# Mutating a nanobody against a phosphopantetheine-binding protein

The target is a phosphopantetheine-binding protein from Eubacteriales Family XIII. Incertae Sedis.

Target sequence: MDKYEQIARTVLEDACETDEIFEDYDMDLLDTGYLDSFALLEIIVSVEEAMGIKVKPTDINKEDIRTVNNFIRFLKKEGGGIADKLYL

Starting nanobody, numbered sequentially along the chain: EVQLAESGGGLVEPGGSLRLSCAASGRISLILIMGWGRQAPGKQRELVATIDVLDKINYVDSVKGRFTISRDNAKNTVYLQMNSLKPEDTAVYYCNAIFADEGLRPRESWGQGTQVTVSS

Backbone model:
Amino acid sequence: MDKYEQIARTVLEDACETDEIFEDYDMDLLDTGYLDSFALLEIIVSVEEAMGIKVKPTDINKEDIRTVNNFIRFLKKEGGGIADKLYL
Amino acid sequence: EVQLAESGGGLVEPGGSLRLSCAASGRISLILIMGWGRQAPGKQRELVATIDVLDKINYVDSVKGRFTISRDNAKNTVYLQMNSLKPEDTAVYYCNAIFADEGLRPRESWGQGTQVTVSS
């Protein structure tokens, strides 16, 4: 499991208060009600702590947190992505 | 400090329309929820309409279909379009915001209010 997937699972499990969301990485976390506006704030705090970066609220939107897969993509973008490229 | 500046209140006949605006300014990291409450004389303040950072909108039942909330994120401004106004809509309308301060702590603020009067 790559570093960004690991961070995403930790952050989203805490924000949604369940691990059921990992049964489908394309599950809509907003329409199901797992995430709300306060969860977005918690996610920002958790990402800053886990990655040691600053996340401007304008750099994250509802589509970035809509699914586990979208959130992994967002984290790779914020972390530069290059460090986790395959070593093949 | 956060300031909420309301405008757009006034006197209107039954069936008329008004558009309220509220602009937020100050030390804000993120606006989580903006909206409108109202307080009629002798009554408790009630929330009327809210819109959150995820574009979720809620209305109190008495205004559904008549009032529309919207926002302009570039201006930190929320609008309330009030159509088909009734005498029972007469109240002071207050802007409300729930926001994250610079420490990412949730805070709540209310505006000073704007009077809406619906009368013949």

Every structure and outcome here reflects how a prediction model sees the interface, and none is a laboratory measurement.

## I to H at position 33, V to D at 53, L to T at 104

In the starting nanobody, I33 in CDR1 touches target F38, V53 in CDR2 meets target S37 and L40, and L104 in CDR3 covers target L41 and V45. Predicted affinity decreases sharply, so the start remains the incumbent, the best design so far. The mutant cannot be placed reliably, perhaps because all three loops now offer polar groups to a largely greasy surface.

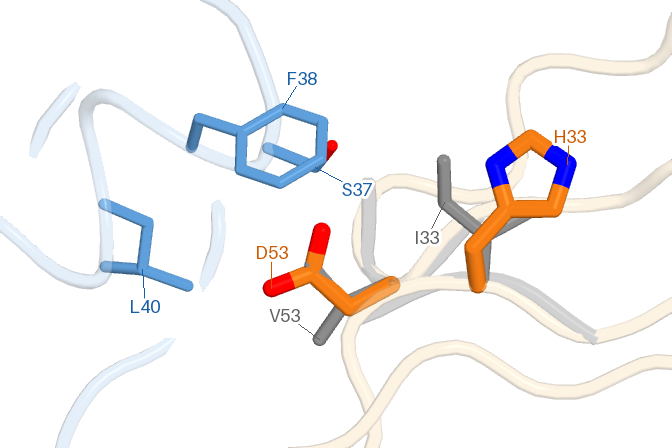
V to D at 53 and I to H at 33, overlaid on the earlier pose, with old side chains gray, new ones orange and target S37, F38 and L40 blue. Here and below, any dashes link polar atoms that lie close in one sampled model; a bond that most other predictions lack is treated as absent in the text.

## S to M at position 29, L to T at 32, I to N at 33

Within CDR1, S29 grazes target P57, L32 lies against target S37, F38 and L41, and I33 shares F38. This design is expected to be a much weaker binder. No dependable pose emerges; threonine and asparagine probably make poor partners for the target's F38 ring.

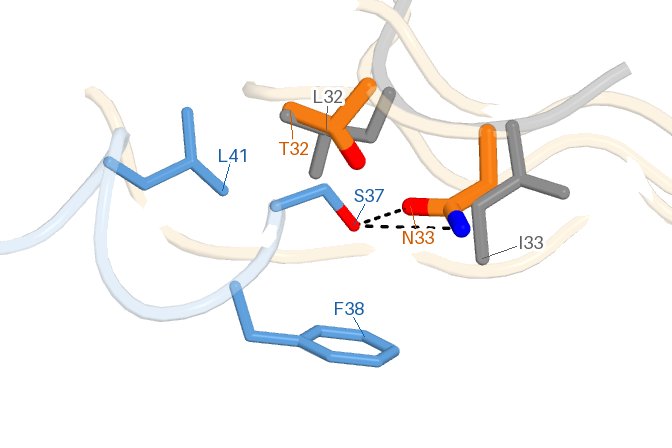
L to T at 32 and I to N at 33, beside target S37, F38 and L41.

## S to F at position 29, L to F at 30, A to V at 100

Binder S29 and L30 reach only target P57, while A100 in CDR3 touches target L41. Predicted affinity decreases. Both rings meet P57, with F29 adding target K54 and F30 adding target I44, and V100 keeps L41. The contacts do not explain the loss, though bulk at 30 or 100 may fit poorly.

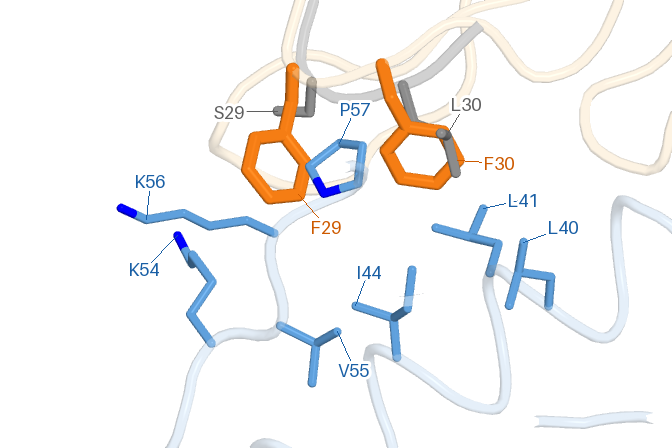
L to F at 30 and S to F at 29, near target I44, K54 and P57.

## L to I at position 30, D to T at 52, V to L at 53

Binder L30 rests on target P57. In CDR2, D52 and V53 share target S37, and V53 also reaches L40. The result is a steep decrease in predicted affinity, with no trustworthy pose. Two mutations preserve hydrophobicity, so altered shape or the lost aspartate may be responsible.

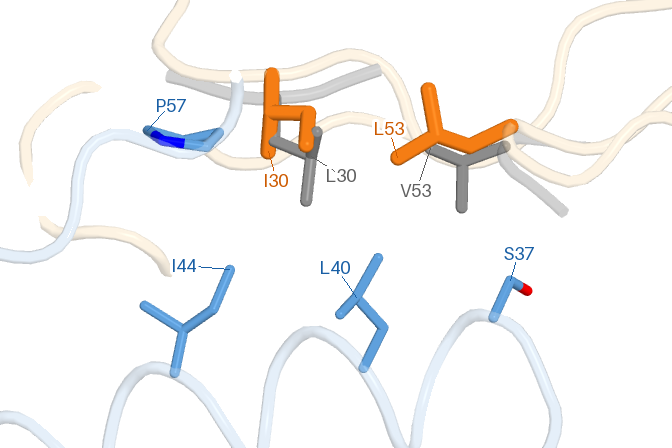
V to L at 53 and L to I at 30, overlaid on the earlier pose near target S37, L40 and P57.

## L to E at position 32, L to G at 54, L to D at 104

Binder L32 and L104 both touch target L41, and L54 in CDR2 spans target D36, S37 and K62. A far weaker binder is expected, and its placement is uncertain. Stripping water from two carboxylates is probably costly on this nonpolar patch, and glycine offers no side chain to compensate.

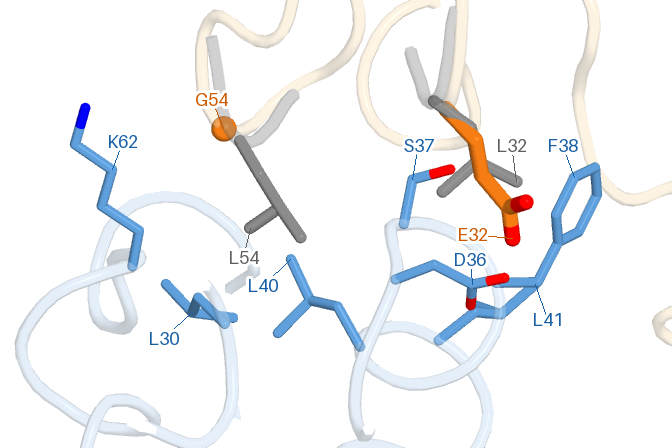
L to G at 54 and L to E at 32, overlaid on the earlier pose near target S37, F38 and K62.

## V to S at position 53, L to I at 54, I to V at 98

Binder V53 and L54 meet around target S37, while I98 in CDR3 leans on target F38. Predicted affinity decreases greatly. Without a reliable pose the cause is unclear, but trimming two side chains and moving a branch point could loosen the fit.

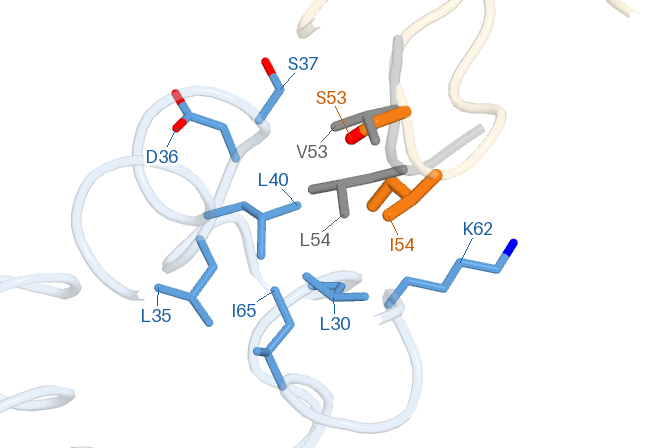
L to I at 54 and V to S at 53, overlaid on the earlier pose near target S37, L40 and K62.

## L to M at position 30, D to Q at 55, I to F at 98

Binder L30 touches target P57, I98 touches target F38, and D55 in CDR2 forms a salt bridge with target K62. The design is expected to bind much more weakly. M30 gains target L40 and I44, and F98 keeps F38, but neutral Q55 only brushes K62. Losing the charge pair is a plausible cause, though it is not tested alone.

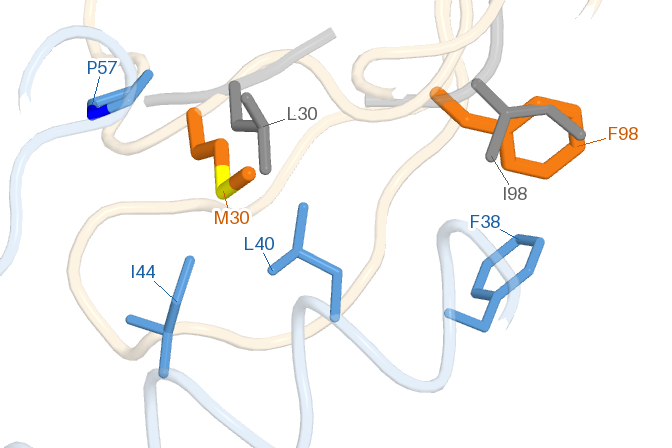
L to M at 30 and I to F at 98, with target F38, L40, I44 and P57.

## S to T at position 29, L to V at 32, L to I at 104

Binder S29 skims target P57, while L32 and L104 share target L41. Here predicted affinity decreases. T29 and V32 keep their predecessors' partners, but I104 holds only target V45. Binder L30 and P106 gain contacts, so the loss may reflect a less snug fit of side chains that branch near the backbone.

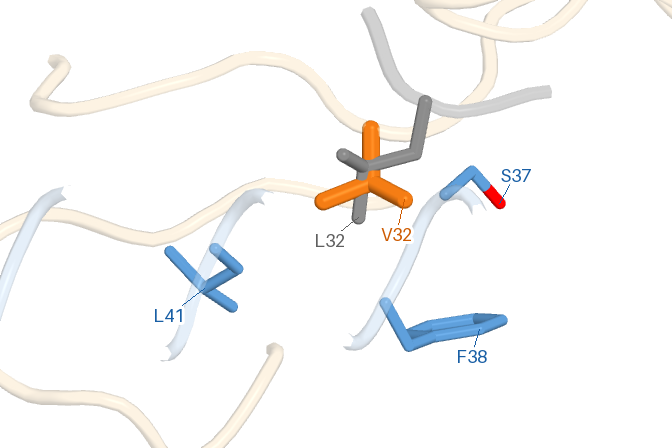
L to V at 32, against target S37, F38 and L41.

## S to W at position 29, E to Y at 102, L to Y at 104

Binder S29 hardly reaches target P57, E102 in CDR3 has no consistent partner, and L104 covers target L41 and V45. Predicted affinity increases, and this design becomes the incumbent.

W29 spreads across target L41, I44 and P57. Y104 lies against target V45 and E48, hydrogen bonding to the latter, and binder P106 picks up target F38. Y102 still lacks a steady partner. The gain probably comes from newly buried hydrophobic surface, the hydrogen bond, or both.

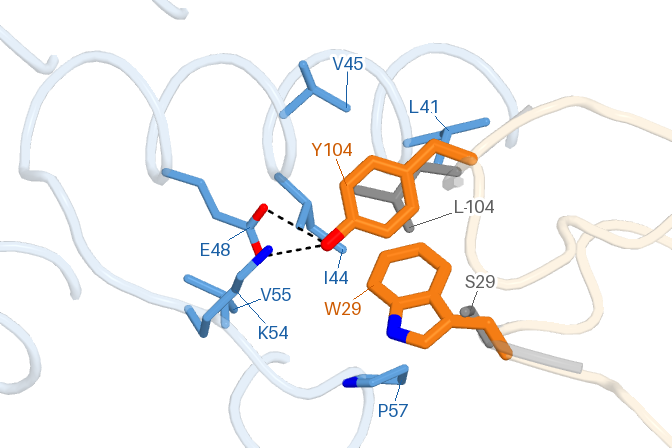
L to Y at 104 and S to W at 29, with target L41, I44, V45, E48 and P57.

## I to F at position 33, Y to N at 104, P to G at 106

Binder I33 and P106 in CDR3 share target F38, P106 also touches target L41, and Y104 engages target V45 and E48. Predicted affinity decreases heavily, leaving no credible pose. Glycine may slacken the loop, asparagine lacks tyrosine's reach, and a ring at 33 could crowd F38.

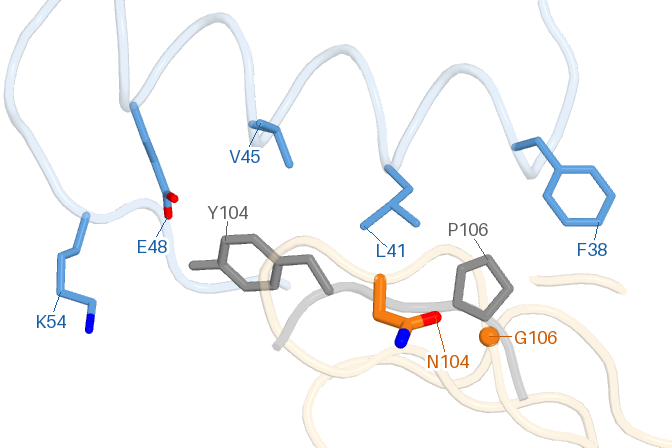
Y to N at 104 and P to G at 106, near target F38, L41, V45 and E48.

## W to S at position 29, L to F at 54, Y to L at 104

Binder W29 covers target L41, I44 and P57, L54 meets target D36, S37 and K62, and Y104 bonds to target E48. A weaker binder is expected. F54 adds the target's L30, L40 and I65, but most packing at 29 disappears, as does the E48 bond. These losses could mask any benefit from F54.

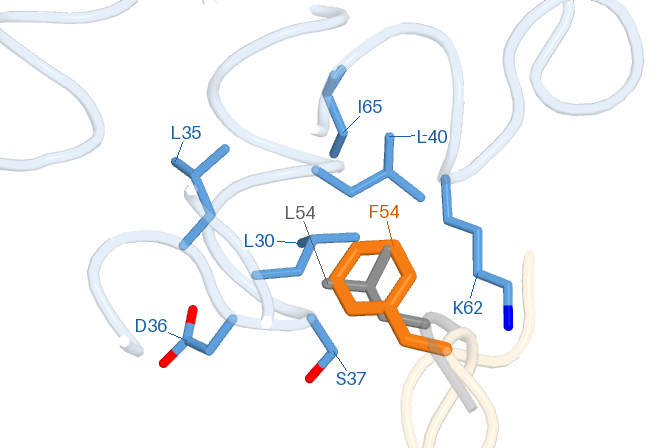
L to F at 54, among target L30, D36, S37, L40, K62 and I65.

## W to F at position 29, V to A at 53, A to S at 100

Binder W29 and A100 share target L41, and V53 presses on target S37 and L40. This design is expected to be a stronger binder and takes over as the incumbent.

F29 keeps all three of tryptophan's partners, S100 retains L41, and A53 makes only glancing contact. Meanwhile binder L30 gains target L40 and L41, and the binder's L32 backbone hydrogen bonds to target S37. Y104 loses its packing against target E48 but keeps the hydrogen bond. Smaller side chains at 29 and 53 may let CDR1 settle closer, although no mutation can take sole credit.

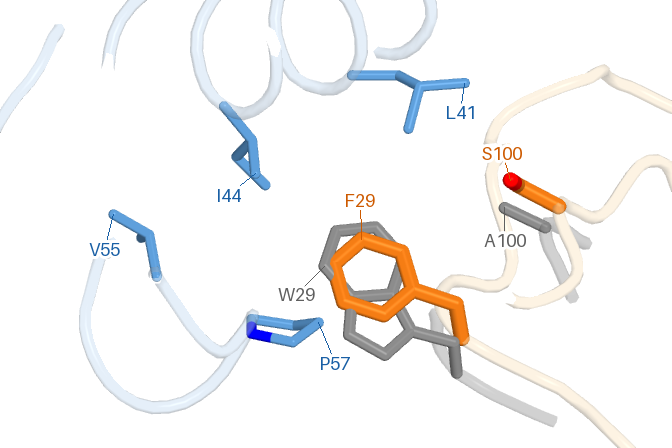
W to F at 29 and A to S at 100, with target L41, I44 and P57.

## L to I at position 32, I to V at 33, D to Q at 52

Binder L32 spans target S37, F38 and L41, with I33 also on F38 and D52 on S37. A large decrease in predicted affinity follows. Q52 and the backbones of binder A53 and L54 now hydrogen bond to S37, but I32 loses both that bond and L41, and binder P106 leaves F38. Extra hydrogen bonds apparently cannot repay the lost packing.

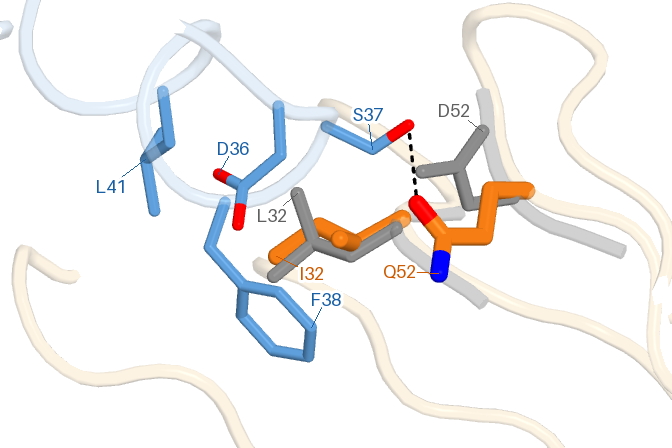
L to I at 32 and D to Q at 52, around target S37, F38 and L41.

## F to S at position 29, A to V at 53, Y to L at 104

Binder F29 covers target L41, I44 and P57, A53 skims target S37 and L40, and Y104 engages target V45 and E48. The design is expected to be a far weaker binder. V53 regains its packing, but S29 only grazes P57, the E48 bond disappears, and binder L32 leaves S37. This suggests that the two aromatics and the small residue at 53 are valuable as a set.

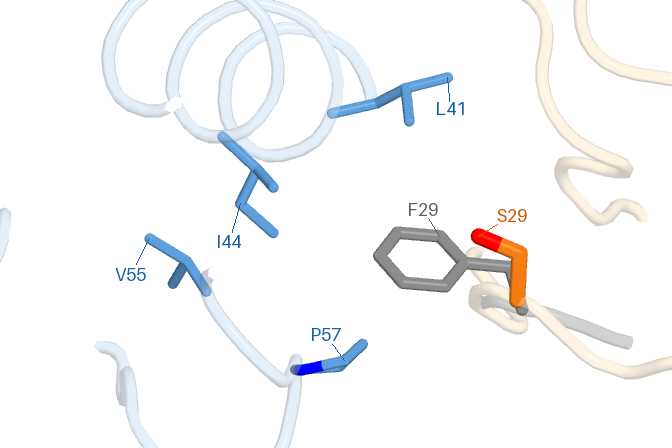
F to S at 29, opposite target L41, I44 and P57.

## F to S at position 29, S to A at 100, Y to E at 102

Binder F29 and S100 share target L41, while Y102 has no regular contact. Predicted affinity decreases. A100 keeps L41 and E102 stays unpartnered, but S29 retains only a light touch on target P57. The missing ring is the likeliest cause, though the other mutations could act indirectly.

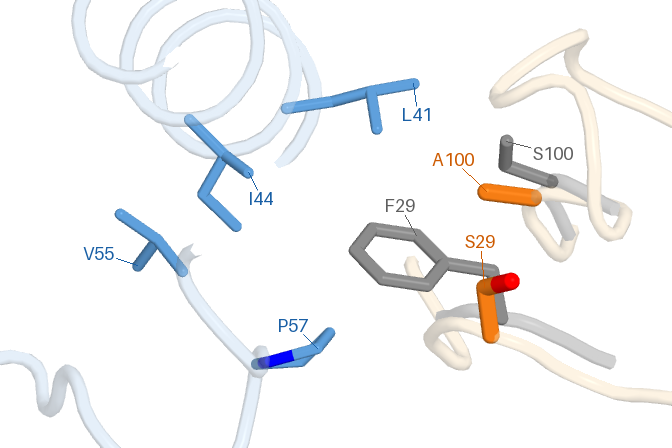
F to S at 29 and S to A at 100, near target L41, I44 and P57.

## L to E at position 32, S to G at 100, Y to N at 104

Binder L32 and S100 sit against target L41, and Y104 reaches target V45 and E48. Much weaker binding is predicted, with no settled pose. As in the earlier designs with threonine or glutamate at 32, polarity beside target F38 and L41 may be costly, as may losing the tyrosine.

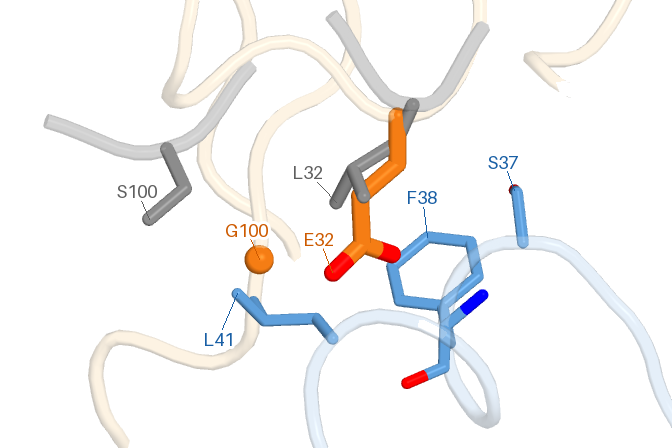
L to E at 32 and S to G at 100, overlaid on the earlier pose near target S37, F38 and L41.

## F to Y at position 29, D to E at 55, S to V at 100

Binder F29 and S100 touch target L41, and D55 pairs with target K62. This combination decreases predicted affinity. E55 keeps the salt bridge and V100 keeps L41. Y29 hydrogen bonds to the backbone of target V55 but leaves L41, while binder L30 and I98 also lose packing. The hydroxyl or the bulkier valine may shift the loops off the hydrophobic patch.

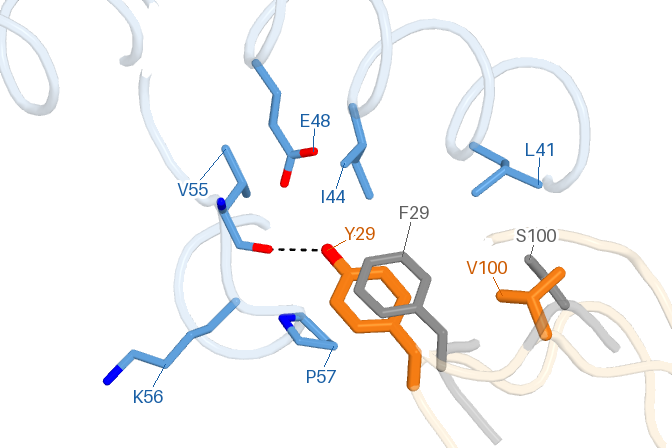
F to Y at 29 and S to V at 100, with target L41, I44, V55 and P57.

## L to I at position 30, L to I at 32, Y to D at 104

Binder L30 and L32 both reach target L41, and Y104 engages target V45 and E48. The expected result is a weaker binder. Both isoleucines lose L41, and D104 merely brushes it, giving up V45 and E48. Binder Y102 now hydrogen bonds to E48, which seemingly cannot offset the lost nonpolar contact.

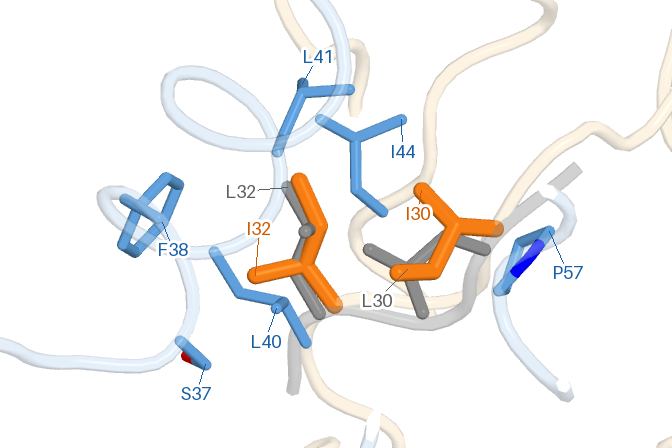
L to I at both 30 and 32, beside target S37, F38, L40, L41 and P57.

## The resulting design and what the predictions favor

The best design overall carries S to F at position 29, V to A at 53, A to S at 100, E to Y at 102 and L to Y at 104. It is expected to be a stronger binder than the start, and its interface is predicted with moderate confidence.

Final sequence: EVQLAESGGGLVEPGGSLRLSCAASGRIFLILIMGWGRQAPGKQRELVATIDALDKINYVDSVKGRFTISRDNAKNTVYLQMNSLKPEDTAVYYCNAIFSDYGYRPRESWGQGTQVTVSS

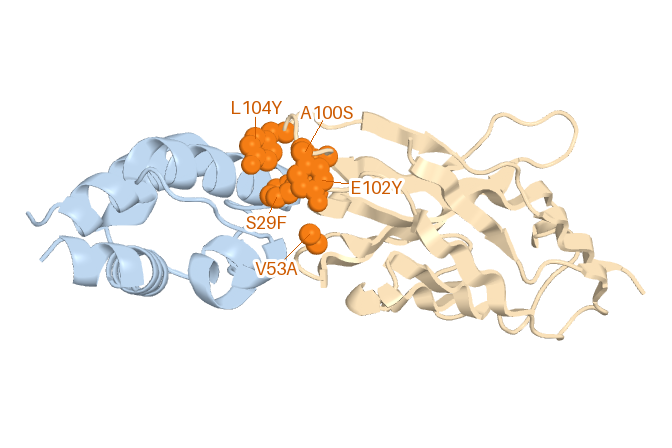
The whole final complex, with the target pale blue, the binder pale orange and side chains that differ from the start as orange spheres.

Because mutations come in threes, preferences at single positions are inferences. The predictions favor hydrophobic cover for the target's helical F38, L40, L41, I44 and V45, together with P57. On the binder, that means phenylalanine or tryptophan at 29, leucines at 30 and 32, and I33, I98 and P106 around target F38. Small residues suit 53 and 100, while Y102 has no clear role.

Around this core, they favor a tyrosine at 104 that touches target V45 and hydrogen bonds to E48, an acid at 55 for target K62, and retaining binder D52 and L54 beside target S37. They disfavor polar side chains at 32 and 33, short polar ones at 104, valine at 100, and even conservative replacements of the CDR1 leucines. New hydrogen bonds do not raise predicted affinity in the designs that give up CDR1 packing on target L41.